# Design review: a minibinder against a bacterial helix-turn-helix protein

The target was a bacterial helix-turn-helix domain-containing protein.

Target sequence: MSNATLDKERLLHRPLTPAEAELARAAQRCLMATLDHSRAAAITVESDDGVTPAISVPPAALRLIADLLGALSEGKPVALMPARQELTTVEAANLLNVSRPFLIKEIEAGRLPHRMVGTHRRIAFEDLQRYREKTMAQRHQALQAMADDLREQGLNY

Starting binder sequence: MEELKRLLEYIERKIEEAKKNPDKASEILRILFEEVREAMDKYGISVRVLREKIEETDDKMTALHIIEDYVRLVIRRLEAMARR

All structures and binding outcomes here were computed, and none was tested experimentally.

## 1. Ile66→Trp + Arg77→Gln + Met81→Leu

All three mutations lay in binder helix 4. Ile66 rested against the target's Arg139, Ala142 and Met146, and Met81 against its Leu155. Arg77 hydrogen-bonded to the target backbone at Ala147 and Leu155, touched Leu155 and Tyr157, and sat near the like-charged Arg151.

Predicted binding by this mutant trailed far behind that of the starting sequence, which remained the working design. No reliable bound arrangement emerged. Tryptophan may have been too bulky at position 66, but the mutations were not tested separately.

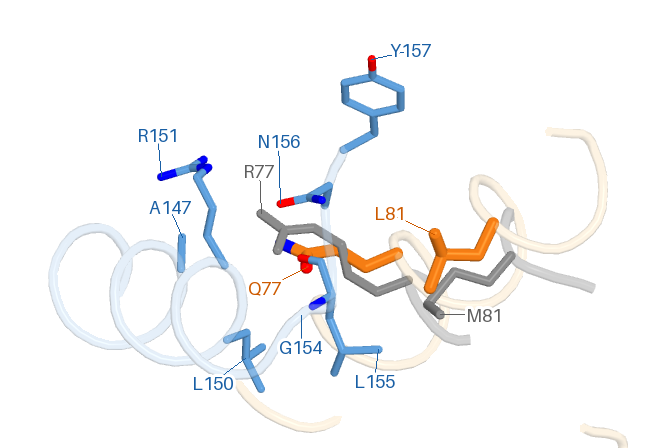
Arg77→Gln + Met81→Leu near target Ala147, Arg151, Leu155 and Tyr157, with old side chains gray, new ones orange and target residues blue. Each close-up shows one of several predicted models, with close polar atoms joined by dashes; the discussion ignores those that don't recur across predictions.

## 2. Tyr70→Phe

Tyr70, in binder helix 4, lay against target Met146 and Leu150. Introduced into the working design, phenylalanine produced no net change in predicted binding and was not kept. It touched the same residues, suggesting that the ring mattered more than the hydroxyl on this nonpolar surface.

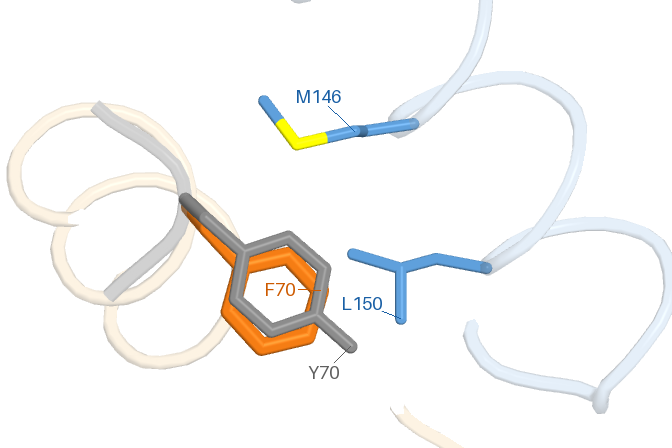
Tyr70→Phe beside target Met146 and Leu150.

## 3. Asp59→Asn

Asp59, in the binder loop before helix 4, held its negative charge close to target Glu106. The predicted effect of asparagine was favorable, and this mutant became the working design.

Asn59 hydrogen-bonded to target Glu106 and Tyr131. Binder Thr57 also gained a hydrogen bond to target Gln138, and binder Asp69 added packing against target Arg139. The likely explanation was that a neutral amide of similar size removed a repulsion while supplying a hydrogen-bond donor.

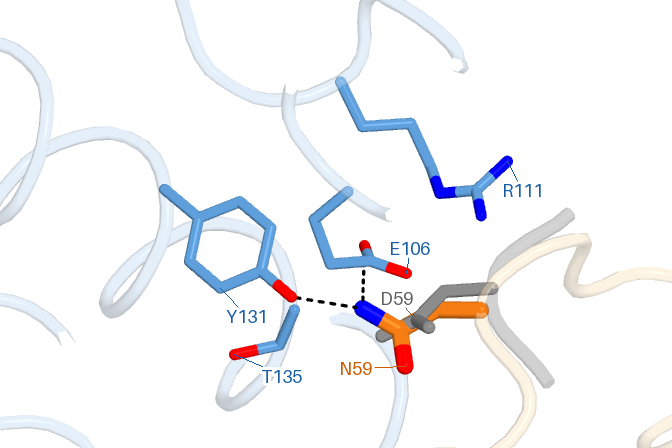
Asp59→Asn among target Glu106, Arg111, Tyr131 and Thr135.

## 4. Asp23→Glu + Leu50→Phe + Arg77→Lys

Asp23 in binder helix 2 formed a salt bridge with target Lys105, and Leu50 in helix 3 touched target Met146. Arg77 lay against target Leu155 and Tyr157 and hydrogen-bonded to their backbone. The mutant's predicted binding strength persisted at about the same level, and the working design stood.

Glu23 lost the salt bridge, Phe50 still met target Met146, and Lys77 preserved arginine's contacts while adding target Leu150. Gains and losses here and elsewhere may have canceled, or each may have been small.

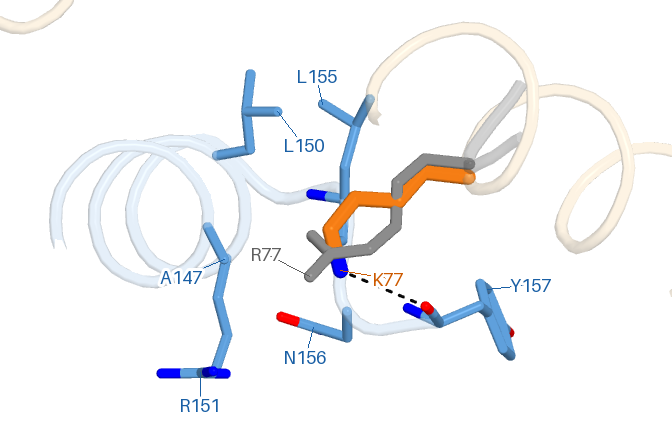
Arg77→Lys near target Leu150, Leu155 and Tyr157.

## 5. Val74→Trp

Val74, in binder helix 4, sat against target Leu150. Modeled binding by the tryptophan mutant fell far short of the working design's, and it was discarded.

Trp74 reached target Leu150 and Gln153, but binder Tyr70 lost its contact with target Leu150, and binder Ile45 with target Leu155. Although binder Leu73 and Arg77 gained contacts, the large indole probably disturbed the fit of the surrounding side chains.

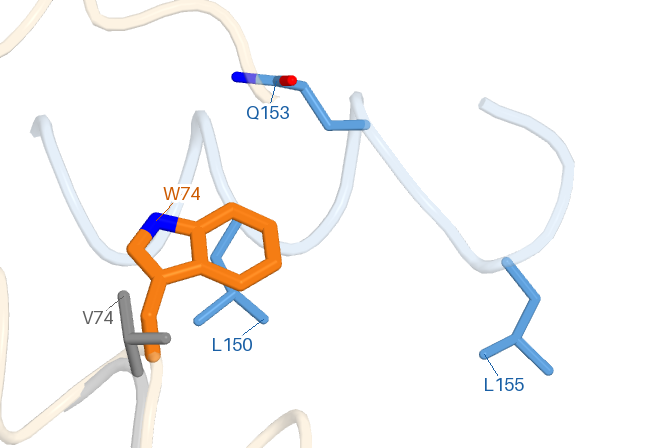
Val74→Trp beside target Leu150, Gln153 and Leu155.

## 6. Lys20→Glu + Val74→Met + Arg77→Ile

Lys20, in binder helix 1, only grazed target Ser99. Val74 touched target Leu150, while Arg77 packed and hydrogen-bonded at target Leu155 and Tyr157. Together, the mutations produced no net change in computed binding and were not retained.

Glu20 stayed peripheral. Met74 and Ile77 both contacted target Leu150 and Leu155, and Ile77 also met target Tyr157. Flexible methionine apparently fitted where tryptophan had not, and nonpolar contact may have compensated for arginine's hydrogen bonds.

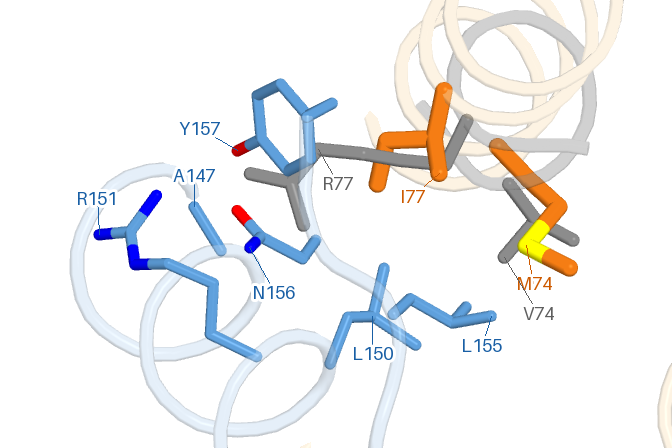
Val74→Met + Arg77→Ile near target Leu150, Leu155 and Tyr157.

## 7. Ser46→Val + Arg48→Gln + Asp69→Ala

Binder loop residue Ser46 hydrogen-bonded through its backbone to target Gln153. Arg48 in helix 3 had no stable target partner, and Asp69 in helix 4 packed and formed a salt bridge with target Arg139. The prediction for this combination was unfavorable, and it was dropped.

Val46 kept the backbone bond and Gln48 remained unengaged, but Ala69 merely brushed target Leu143. The missing salt bridge was the most plausible cause, although no mutant isolated it.

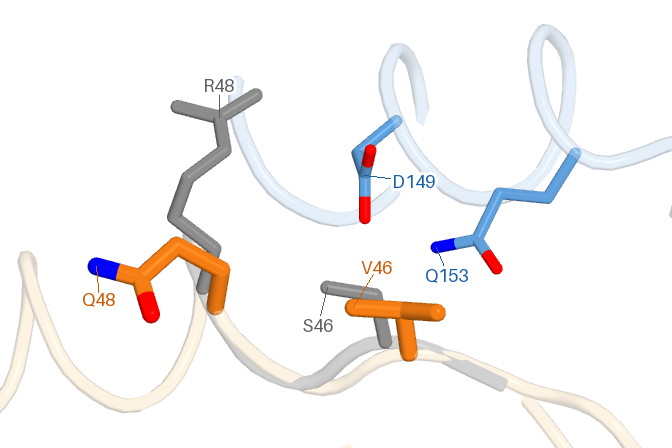
Ser46→Val + Arg48→Gln with target Asp149 and Gln153.

## 8. Lys20→Gln

Binder Lys20 made only glancing contact with target Ser99. With glutamine, the expected strength of binding held steady, and the working design kept lysine. Gln20 was equally marginal. The bond from binder Thr57 to target Gln138 disappeared without evident cost, suggesting that it contributed little.

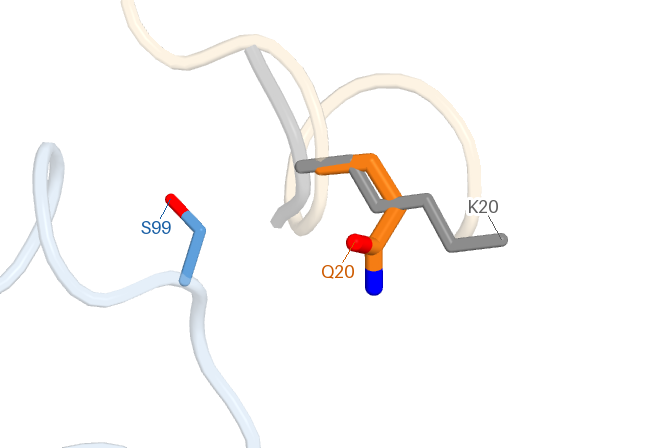
Lys20→Gln beside target Ser99.

## 9. Asn59→Gln

Binder Asn59 hydrogen-bonded to target Glu106 and Tyr131. Predicted binding by the glutamine mutant resembled that of the working design, which was retained.

Gln59 kept the bond to target Tyr131 and lay against Glu106 and Arg111. Since both amides served about equally, removing aspartate's charge had probably mattered more than forming a hydrogen bond to target Glu106.

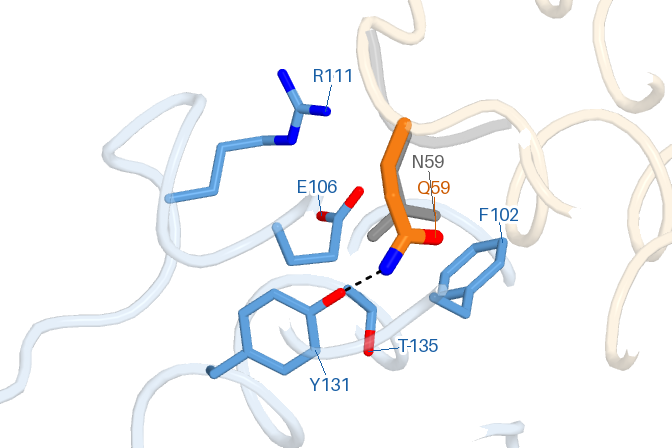
Asn59→Gln among target Glu106, Arg111 and Tyr131.

## 10. Gly44→Tyr + Lys53→Gly + Ala80→Leu

Binder loop residue Gly44 skimmed target Gln153, Lys53 in helix 3 touched target Ala142, and Ala80 in helix 4 touched target Tyr157. Introduced into the working design, the mutations produced a loss in predicted binding and were rejected.

Tyr44 and Leu80 found no new partners, while Gly53 lost hold of target Ala142. Glycine may also have destabilized helix 3, or the loop may have needed its own glycine to turn. These explanations could not be separated.

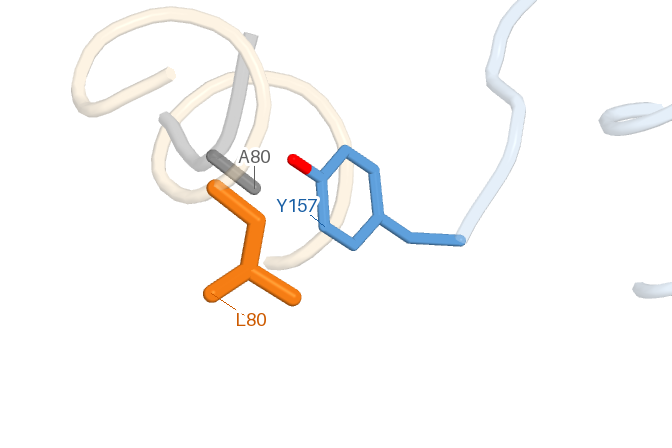
Ala80→Leu beside target Tyr157.

## 11. Glu12→Gln

Glu12, in binder helix 1, had no lasting contact with the target. The mutation had essentially no predicted effect and was left out. Gln12 made no stable contact either, so the charge here probably mattered little to the interface.

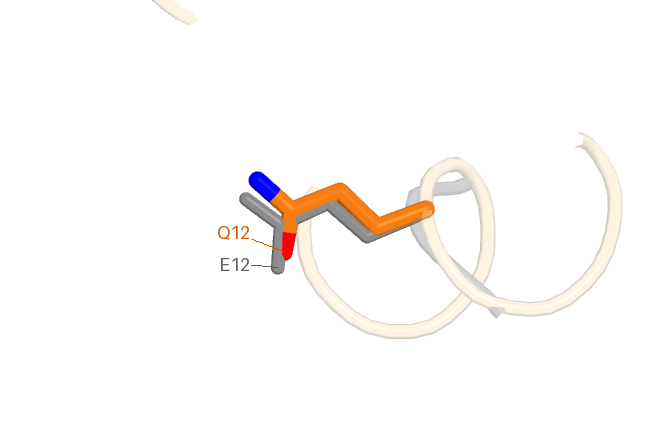
Glu12→Gln, with no target residue near enough to draw.

## 12. Ala18→Tyr + Lys53→Asn + Ala80→Gln

Ala18, in binder helix 1, scarcely reached target Phe102. Binder Lys53 and Ala80 touched target Ala142 and Tyr157, respectively. The mutant's modeled binding strength stayed about level, and the working design was unchanged.

Tyr18 settled against target Phe102 without an evident net benefit, while Asn53 and Gln80 kept their predecessors' partners. Position 53 therefore seemed not to require a positive charge.

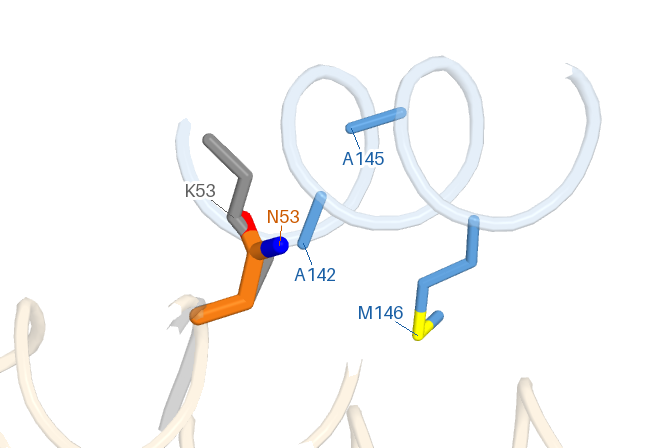
Lys53→Asn near target Ala142, Ala145 and Met146.

## 13. Arg84→Leu

Arg84, at the binder's C-terminus, lightly brushed target Tyr157. Computed binding by the leucine mutant was similar to that of the working design, so arginine stayed. Leu84 had no stable target contact, but there had probably been little to lose.

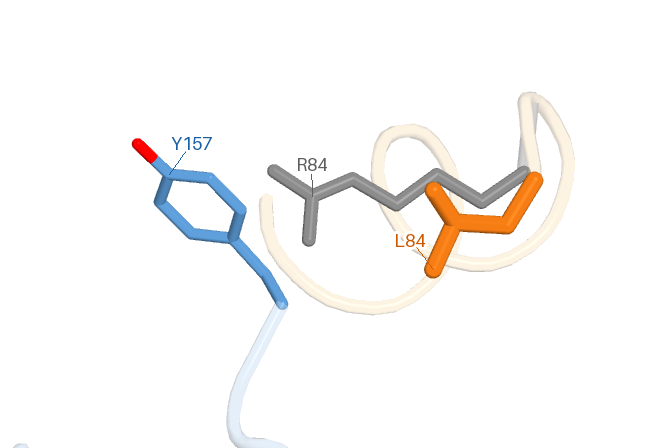
Arg84→Leu with target Tyr157.

## 14. Leu50→Arg + Tyr70→Asp + Val74→Phe

These binder residues covered a nonpolar patch: Leu50 touched target Met146, Val74 touched target Leu150, and Tyr70 spanned both. The mutations produced a large loss in predicted binding and were discarded.

The mutant could not be placed reliably on the target, leaving no contacts to interpret. Burying two charges against nonpolar side chains was probably costly, and Phe74 may have added crowding, as suspected for tryptophan.

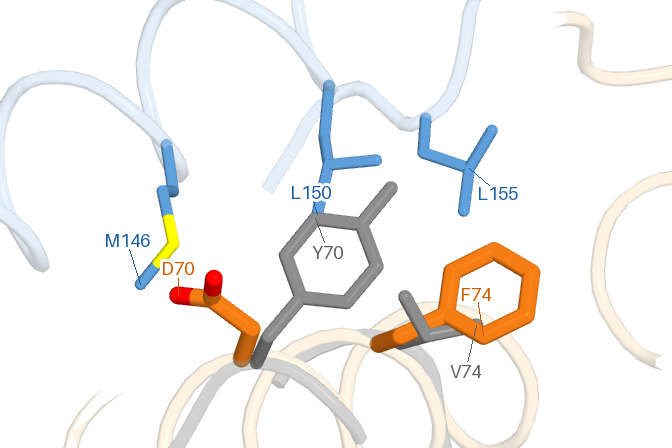
Tyr70→Asp + Val74→Phe, overlaid on the working design's pose, near target Met146, Leu150 and Leu155.

## 15. Lys20→Gln + Glu27→Ala + His65→Tyr

Binder Lys20 grazed target Ser99, Glu27 in helix 2 had no regular target partner, and His65 in helix 4 leaned on target Arg139. The prediction was neutral, and none of the mutations was carried forward. Gln20 and Ala27 remained peripheral, while Tyr65 met target Arg139, suggesting that either ring could supply this contact.

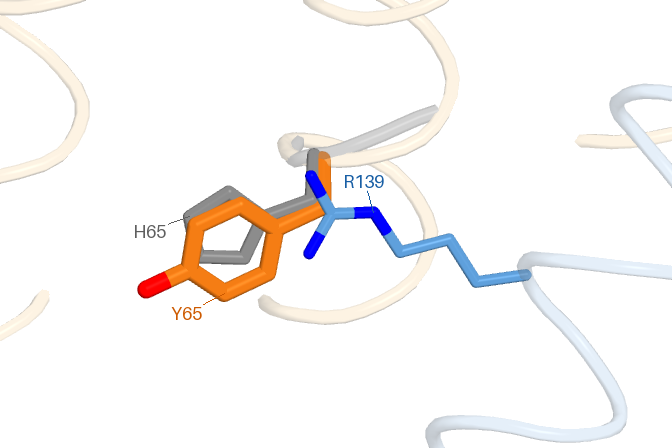
His65→Tyr beside target Arg139.

## 16. Asn59→Gln + Met61→Leu + Met81→Arg

Binder Asn59 hydrogen-bonded to target Glu106 and Tyr131. Toward opposite ends of binder helix 4, Met61 touched target Phe102 and Met81 touched target Leu155. For this mutant, the predicted strength of binding grew, and it became the working design.

Gln59 lay against target Glu106 and Arg111 and bonded to Tyr131. Leu61 stayed on target Phe102, Arg81 contacted target Tyr157 instead of Leu155, and the backbone of binder Lys20 gained a hydrogen bond to target Ser99. Because Asn59→Gln alone had been neutral, the gain presumably involved Leu61, Arg81 or the combination. The contacts did not settle which.

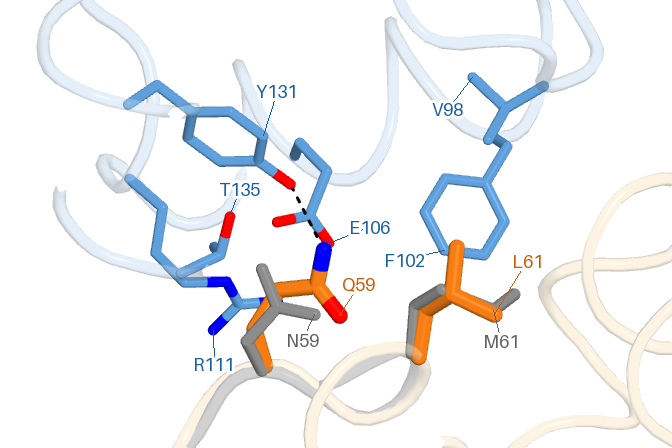
Asn59→Gln + Met61→Leu among target Phe102, Glu106, Arg111 and Tyr131.

## 17. Arg77→Ile

In the new working design, Arg77 hydrogen-bonded to the target backbone at Ala147 and Leu155, touched Leu155 and Tyr157, and lay near Arg151. Predicted binding by the isoleucine mutant roughly matched that of the working design, which kept arginine.

Ile77 rested against target Leu150, Leu155 and Tyr157, and binder Arg81 gained a bond to the backbone of target Gly154. Added packing and relief from charge repulsion plausibly offset the lost hydrogen bonds.

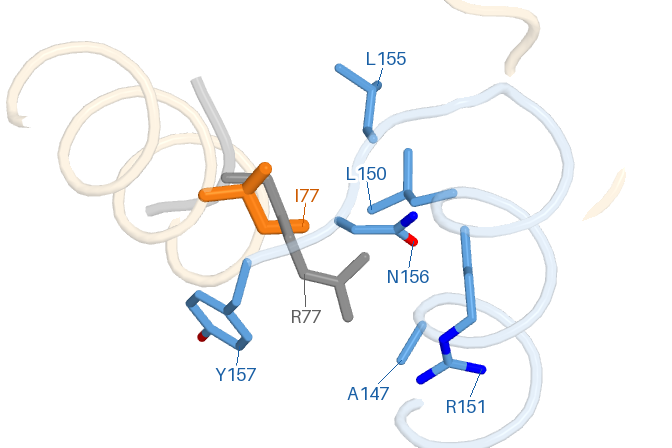
Arg77→Ile near target Leu150, Arg151, Leu155 and Tyr157.

## 18. His65→Glu

Binder His65 lay against target Arg139. Introduced into the working design, glutamate produced no net change in expected binding and was not adopted.

Glu65 kept the contact and added a salt bridge. Binder Asp69 already paired with the same arginine, so a second carboxylate may have offered little beyond the cost of shedding its water.

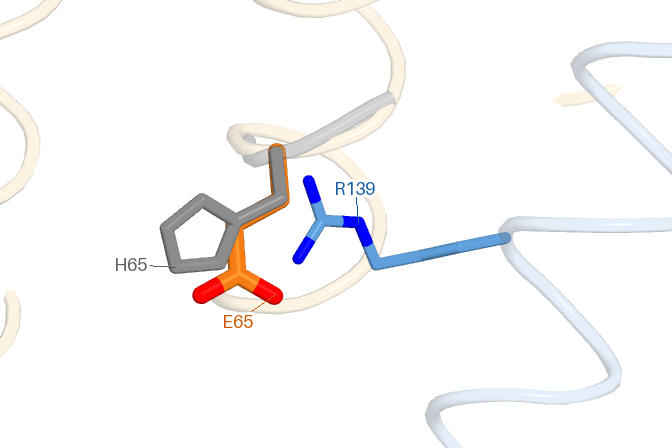
His65→Glu beside target Arg139.

## The final design

Mutant 16 was the best overall, carrying Asp59→Gln + Met61→Leu + Met81→Arg relative to the start. Its predicted binding was far better than the starting design's, and its interface was modeled with confidence.

Final binder sequence: MEELKRLLEYIERKIEEAKKNPDKASEILRILFEEVREAMDKYGISVRVLREKIEETDQKLTALHIIEDYVRLVIRRLEARARR

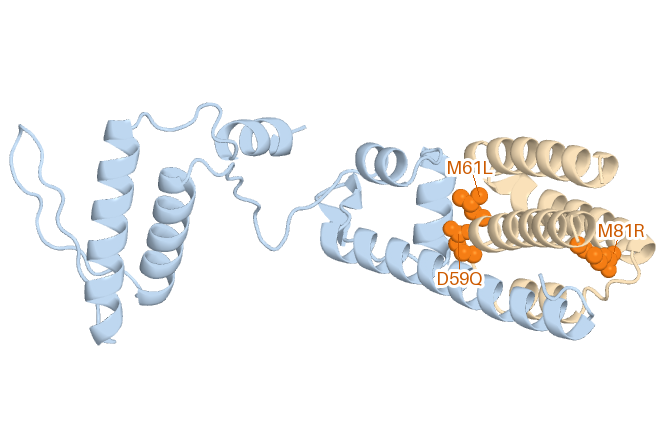
The final complex, with the target pale blue, the binder pale orange and side chains that differ from the start as orange spheres.

## What this target wants from a binder

The predictions favored nonpolar cover for target Met146 and Leu150, supplied by binder Val49, Leu50, Ile66, Tyr70, Leu73 and Val74. Position 70 accepted tyrosine or phenylalanine, and position 74 accepted valine or, in combination, methionine. Tryptophan at 74 was strongly disfavored. Charges at 50 and 70, tryptophan at 66 and glycine at 53 also looked worth avoiding, though each was tested only alongside other mutations.

Around that core, the clearest preference was for a neutral amide over aspartate at binder position 59, beside target Glu106 and Tyr131. The predictions also supported keeping binder Asp69 paired with target Arg139, while a second acid at 65 added nothing evident. Binder Leu61 against target Phe102 and binder Arg81 against target Tyr157 were favored as a set with Gln59.

Position 77 could meet target Leu155 and Tyr157 with either a long basic side chain or isoleucine. Binder Lys19 and Pro22 contacted the target between Val98 and Lys105 but were never varied, and the substitutions tried at peripheral binder positions 12, 20, 27 and 84 offered no predicted gain.